# Design review: a nanobody against a Sphingomonadaceae glycerophosphodiester phosphodiesterase

Target, glycerophosphodiester phosphodiesterase: MGPLGGGRSQRLIDIIGKSAYLQRAPFAIQSFEVANLRALRGRIGAYPNIQLAQLIGDPAQMPADVQAAGNKRFYRDMLTPAGLSEIASYADYLAPHVRMIIPVDEDQRLTKPTGLVDAAHAAGLLVSIWTFRPENQFLAADFRSDKGVSARNEEGSIAEMQRYLATGVDAIFTDDPALGRRAIS

Starting nanobody, numbered sequentially along the chain: QVQLQESGGGSVQAGGSLKLSCAASGRTFRFTVIGWFRQAPGQDREFVATINFSGRAWYADSVKGRFTISRDNAKNTGYLQMNSLKPEDTAVYYCAASTSPAAHDPDEFGYWGQGTQVTVSS

Backbone model:
Amino acid sequence: MGPLGGGRSQRLIDIIGKSAYLQRAPFAIQSFEVANLRALRGRIGAYPNIQLAQLIGDPAQMPADVQAAGNKRFYRDMLTPAGLSEIASYADYLAPHVRMIIPVDEDQRLTKPTGLVDAAHAAGLLVSIWTFRPENQFLAADFRSDKGVSARNEEGSIAEMQRYLATGVDAIFTDDPALGRRAIS
Amino acid sequence: QVQLQESGGGSVQAGGSLKLSCAASGRTFRFTVIGWFRQAPGQDREFVATINFSGRAWYADSVKGRFTISRDNAKNTGYLQMNSLKPEDTAVYYCAASTSPAAHDPDEFGYWGQGTQVTVSS
């Protein structure tokens, strides 16, 4: 068994069991893999403060543990109604990349939202999206300044985050927490 | 203003069953946690059960196996099925709700009902 298998889950559970803070404070454990989240769900049942989040990678790729096990289940297969129901059996959040909620067109402009937020909610999953960064290269073209790919556009970043919040997502991940707080205020 | 309204309380003989419901009035936020708490006269309010958005539930030891919390996310409504009721279950039952996804302690709930009386006679 490699260093990423069940041993990591057990060490995490041991740490939680020794910490009064981790047993009460709200936090989320997230993973691109499936098996470790399933194992954690079985072991954290006594701790209502702990949330589990299924990160969703490239729809054309598989979670690394699924691929290593020889199974063929792509991230896109996890986003069907049945796939979302299965995620809800062990996780509290679906955590897709922002462009899975609002895709961009050929010119990198935002298009219409997908139905993924509503589908996740119907399956009993909250939705957390990632990752907002304020530099122009990470913004949809609608929200970029003309100051180069590495330049920060704080107002544009806030406006884009607000566009995503309007879809009904339950949380956002950002590399700039101060801007995130401004977007939700 | 959002208010929670409990229903389904009343009097029952020991061993009986009741089902409580909790519904919001007016425009409401999506509740991520719904809970039930109870208070007997002269006692502190005590935790009974909570259920998160995914349907995972937590129970006080005193009610495990007898009570079942459930929710209908489309209706933003919670339920508490109470079976094998005992005189010590007599209390005012309060519905509580939160928009915080990990709420468990009473002070983490921002929305409360006015309470419904449950009386269990021997």

Every structure and every effect on binding described here was computed, not measured.

## Mutant 1: F53→L/A102→V

The predicted verdict on F53→L/A102→V was a large loss of binding relative to the starting design, which remained the template, the best design so far. Binder F53, in CDR2, had rested against target H121, G124, L125 and L126, while A102, in CDR3, had touched target N49. Leucine offers less flat surface than phenylalanine, and valine needs more room than alanine. Either could have spoiled the fit, but the mutant could not be placed reliably on the target.

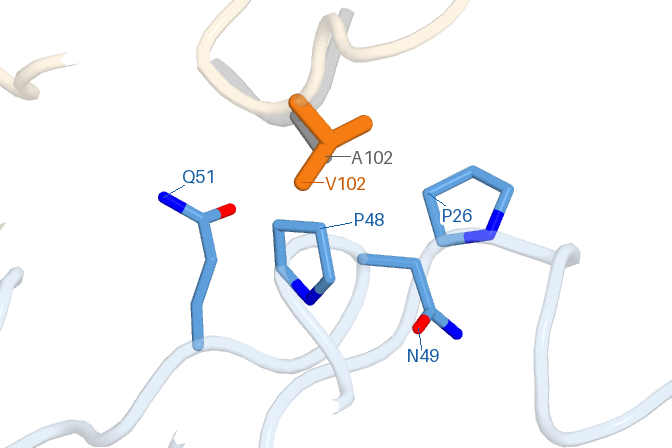
Binder A102→V, with the old side chain in gray, the new one in orange, and target P26, P48, N49 and Q51 in blue. The close-ups each come from a single predicted structure, whose polar contacts are dashed; the text counts only contacts that most of the models share.

## Mutant 2: W58→G/P101→S

Introducing W58→G/P101→S greatly decreased predicted affinity. In the template, W58 of CDR2 lay against target P48 and hydrogen-bonded to the backbone of target G45, and P101 of CDR3 met target Y93. Glycine removed the indole altogether, and serine replaced a rigid nonpolar ring. No dependable complex emerged, so lost packing and looser loops were only plausible explanations.

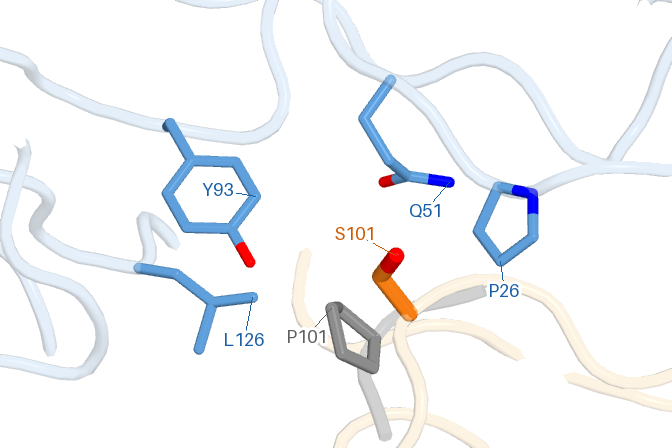
Binder P101→S beside target P26, Q51, Y93 and L126.

## Mutant 3: R56→I/W58→N

R56→I/W58→N sharply weakened modelled binding and left the binder's position uncertain. R56, in CDR2, had formed a salt bridge with target D92 and hydrogen bonds to the target backbone at A88, S89 and A91. It had also leaned on target Y90 and, despite their shared charge, target R41. An isoleucine side chain can supply none of those polar bonds, although the simultaneous loss of the binder's W58 ring could have mattered as much.

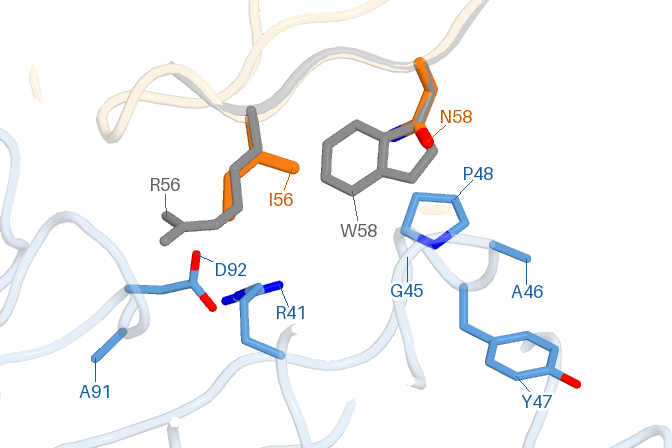
Binder R56→I/W58→N, laid onto the template's pose, near target R41, G45, P48, A91 and D92.

## Mutant 4: R30→Y/T32→V/S54→V

The binder bearing R30→Y/T32→V/S54→V was predicted to engage the target far less tightly than the template. In CDR1, R30 had paired with target D170 and touched target H121, and T32 had contacted target L126. In CDR2, S54 had hydrogen-bonded to the target backbone at A91 and G124. Valine there may have covered backbone groups without offering them a partner, but with three changes and no trustworthy structure, the cause stayed open.

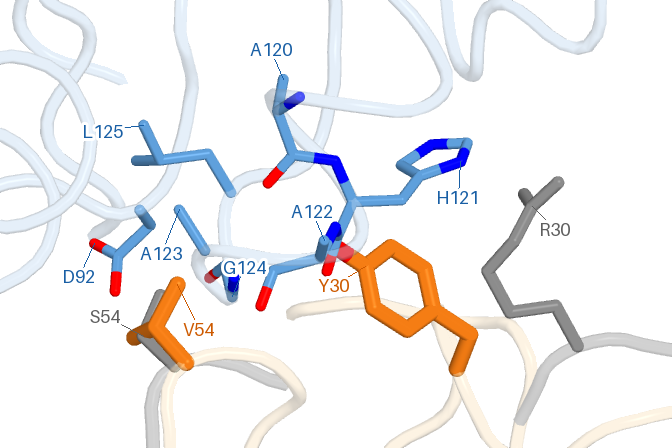
Binder R30→Y/S54→V, laid onto the template's pose, near target D92, H121, G124 and L125.

## Mutant 5: F53→L/R56→V/W58→D

With F53→L/R56→V/W58→D in place, the binder was expected to hold the target much more loosely, and it found no convincing orientation. CDR2 had given up the ring against target H121 and G124–L126, the arginine paired with target D92, and the indole on target P48. The new aspartate might also have been unwelcome near that acidic D92. The starting design remained the template.

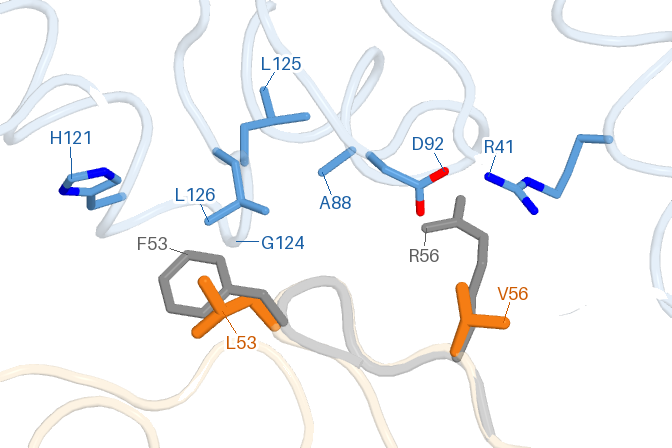
Binder F53→L/R56→V, laid onto the template's pose, near target R41, D92, H121 and L126.

## Mutant 6: N52→K/S54→N/P101→F

For N52→K/S54→N/P101→F, the computed verdict was a gain in binding, and this mutant became the template. Binder N52, in CDR2, had hydrogen-bonded to target D92, whereas the longer lysine lay along target P48 and bonded to its backbone. Binder N54 now bonded to target D92 and the backbone of A88 and A91, with a further bond between its own backbone and that of target G124. Binder F101 exchanged proline's contact with target Y93 for a broader patch on N49, I50, Q51 and D92.

Meanwhile, binder R56 lost its bonds to target A88 and A91 and its contact with Y90. The added ring surface and rearranged hydrogen bonds presumably outweighed this, though no single change could be credited.

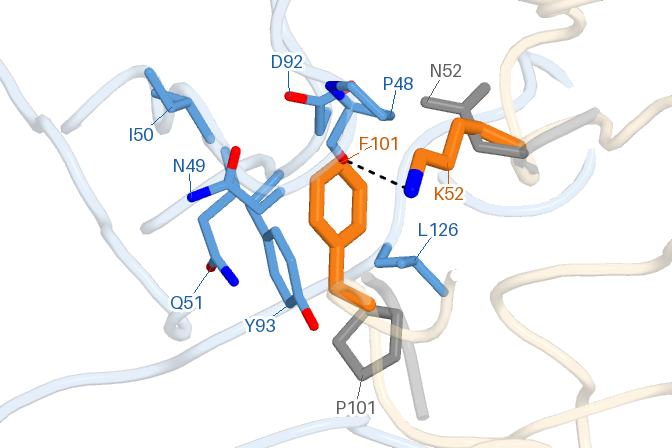
Binder N52→K/P101→F beside target P48, N49, I50, Q51, D92 and Y93.

## Mutant 7: N54→Y/W58→T

Introducing N54→Y/W58→T lowered predicted affinity far below that of the new template, and no reliable pose was found. Tyrosine was probably too bulky for the space by target A88, A91 and D92 where the binder's asparagine had bonded. Threonine, for its part, was unlikely to span target G45 and P48 as tryptophan had.

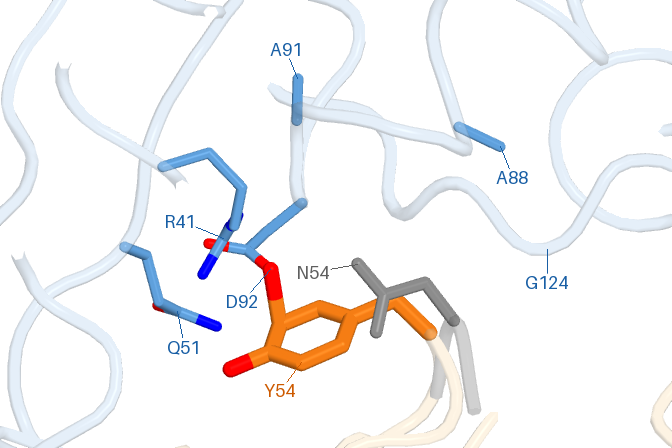
Binder N54→Y beside target A88, A91, D92 and G124.

## Mutant 8: N54→M/R56→K

N54→M/R56→K greatly weakened computed binding, leaving the new contacts unresolved. Methionine lacked the amide through which binder N54 had bonded to target A88, A91 and D92. In this template, binder R56 lay against target R41 and bonded to the backbone of target S89. Lysine kept its charge but not its flat guanidinium group, and charge alone did not rescue this pair of changes.

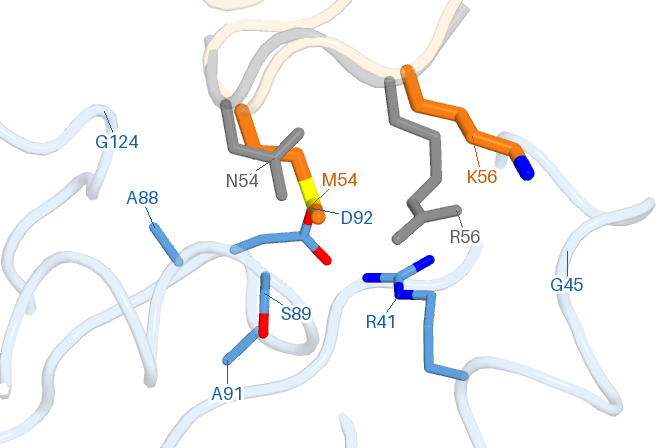
Binder N54→M/R56→K beside target R41, A88, S89, A91 and D92.

## Mutant 9: N54→T/D105→G

The binder bearing N54→T/D105→G was predicted to engage the target about as tightly as the template, which was retained. Binder T54 merely rested on target D92, without asparagine's hydrogen bonds. However, binder R56 regained its bonds to the target backbone at A88 and A91 and its salt bridge with D92, suggesting that positions 54 and 56 could cover for one another. Position 105, in CDR3, made no lasting target contact as either aspartate or glycine.

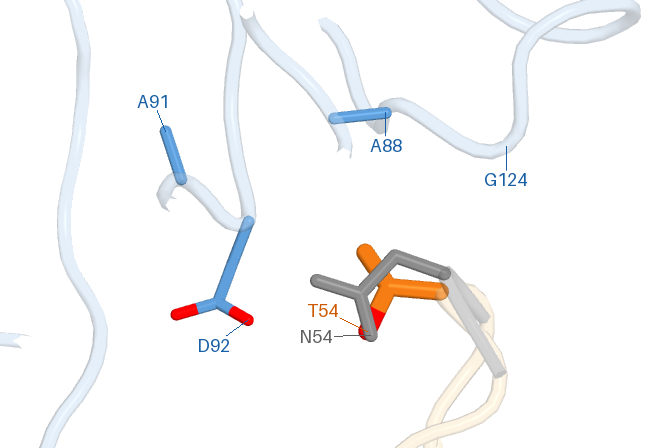
Binder N54→T beside target A88, A91, D92 and G124.

## Mutant 10: R30→N/D105→Q

Once R30→N/D105→Q was introduced, the modelled binder held the target more tightly, and both changes were carried forward. Binder N30 gave up arginine's salt bridge with target D170 and its bond to the backbone of target G168, but hydrogen-bonded to target H121 and D170. Binder Q105 settled against target R24, and the unchanged binder residues D107 and E108 formed salt bridges with that arginine. This new CDR3 attachment was a plausible source of the gain, although neither change was tested alone.

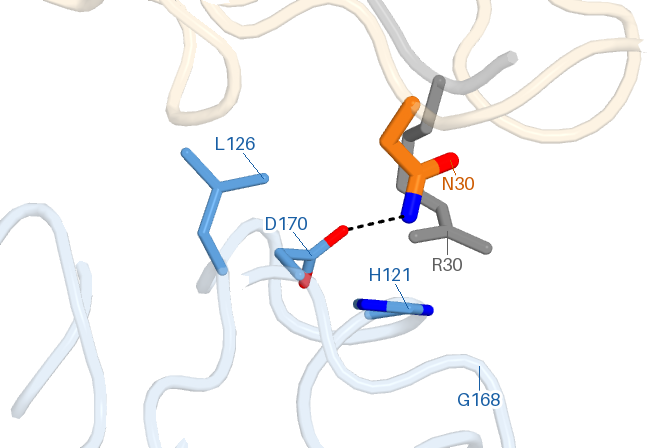
Binder R30→N beside target H121, L126, G168 and D170.

## Mutant 11: N30→G/N54→G

The predicted verdict on N30→G/N54→G was a gain in binding, making this the template. Both binder asparagines lost their hydrogen bonds: G30 had no persistent contact, and G54 only grazed target G124. Their neighbours gained, as binder F29 in CDR1 met target G168 and binder R56 recovered its bonds to the target backbone at A88 and A91. Glycine may have supplied the room or flexibility that let those larger side chains seat better.

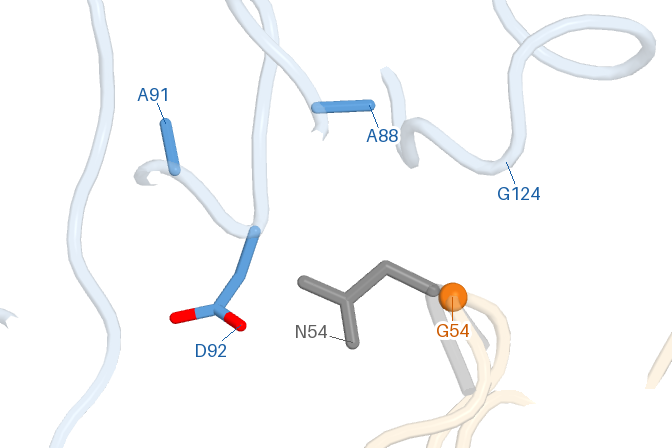
Binder N54→G beside target A88, A91, D92 and G124.

## Mutant 12: F29→T/F101→D

Introducing F29→T/F101→D sharply decreased expected affinity. Binder F29 had covered target T167 and G168, whereas threonine made no stable contact. Binder F101 had spread across target I50, Q51, D92, Y93 and L126, but aspartate reached only Q51 and Y93, hydrogen-bonding to both. Binder K52 gained a bond to target Q51, while binder D107 and E108 lost their salt bridges to target R24. The new polar bonds apparently could not repay these losses, and a carboxylate near target D92 may have added repulsion.

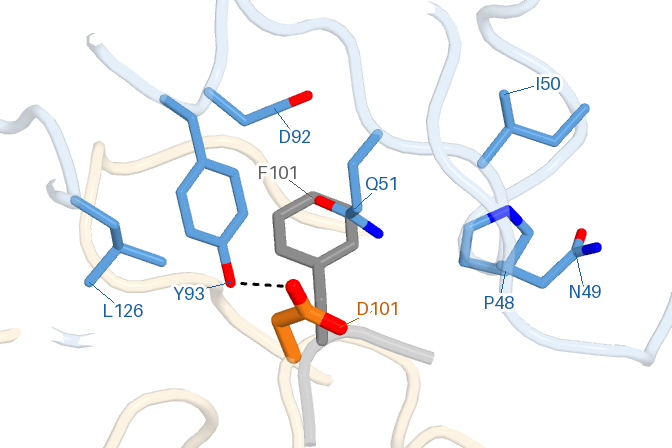
Binder F101→D beside target I50, Q51, D92, Y93 and L126.

## Mutant 13: F29→L/T32→D/Q105→E

F29→L/T32→D/Q105→E greatly weakened predicted binding. Binder L29 only brushed target G168. Binder T32 had lightly touched target Y93 and L126, and aspartate there hydrogen-bonded to Y93, while binder F101 lost its contact with that tyrosine. Binder E105 did not hold target R24, and the salt bridges from binder D107 and E108 disappeared too. As with the original aspartate, an extra acid in this acidic stretch may have disfavored the loop shape that reached R24. Removing the charge was apparently not sufficient, since G105 had not produced those bridges either.

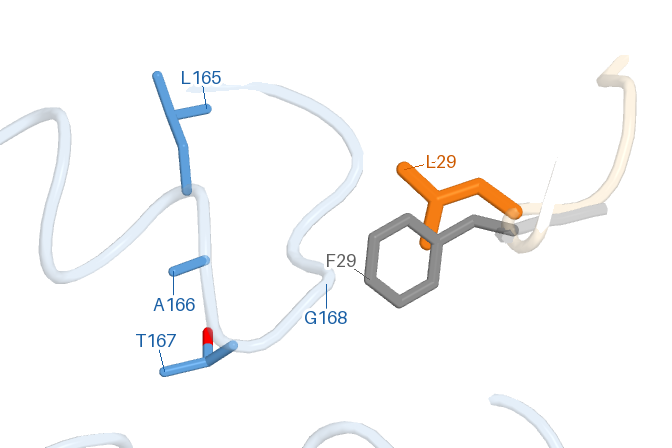
Binder F29→L beside target L165, A166, T167 and G168.

## Mutant 14: T32→L/A102→N/Q105→I

The binder bearing T32→L/A102→N/Q105→I was computed to engage the target far less tightly than the template. Binder A102 had fitted against target P26 and N49, and binder T32 beside target Y93 and L126, so larger residues may have crowded either site. Isoleucine also removed the polar amide next to target R24. The modelled complex was too uncertain to distinguish these possibilities.

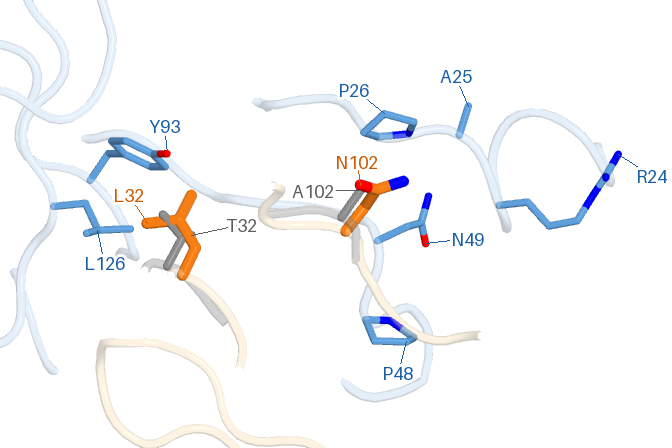
Binder T32→L/A102→N beside target R24, P26, N49, Y93 and L126.

## Mutant 15: F53→I/W58→N/Q105→L

With F53→I/W58→N/Q105→L in place, predicted binding was much looser, and the template stood. The binder lost the ring that had met target H121 and G124–L126, the indole at target G45 and P48, and the glutamine beside target R24. No credible pose remained, as with every earlier mutant that replaced either CDR2 ring.

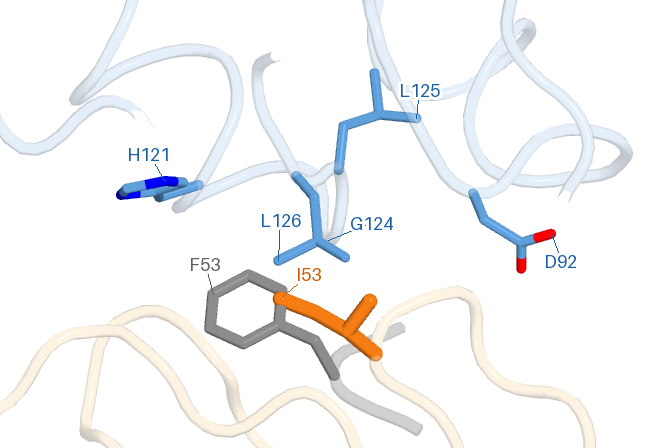
Binder F53→I beside target H121, G124, L125 and L126.

## The resulting design: R30→G/N52→K/S54→G/P101→F/D105→Q

The best design overall was mutant 11, which also carried changes from mutants 6 and 10. Its predicted binding was far better than that of the starting design, and its interface was modelled with confidence.

Final nanobody: QVQLQESGGGSVQAGGSLKLSCAASGRTFGFTVIGWFRQAPGQDREFVATIKFGGRAWYADSVKGRFTISRDNAKNTGYLQMNSLKPEDTAVYYCAASTSFAAHQPDEFGYWGQGTQVTVSS

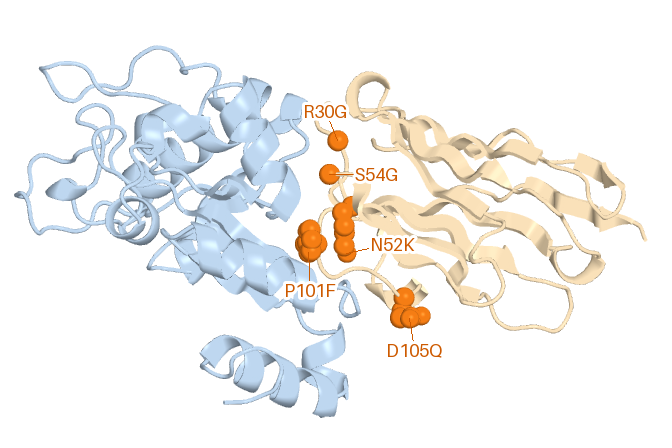
The whole final complex, with the target in pale blue, the binder in pale orange and the side chains that differ from the start as orange spheres.

## What the target wants from a binder

The predictions favored aromatic binder residues on four target patches: F29 on T167 and G168, F53 on H121 and G124–L126, W58 on G45 and P48, and F101 across I50, Q51, D92, Y93 and L126. They also favored binder K52 against target P48, binder R56 bonding to target D92 and the nearby backbone, and a neutral Q105 with acidic D107 and E108 in CDR3 around target R24. Small binder residues completed the fit, with glycine at 30 and 54, threonine at 32 and alanine at 102. Compact polar residues were also tolerated at 54.

Because every mutant combined changes, these preferences were inferences about individual positions. On that evidence, the binder changes to avoid were replacing any of the four rings or R56, placing bulky or hydrophobic residues at 54, enlarging 102, putting acids at 32 or 101, and making 105 acidic or hydrophobic.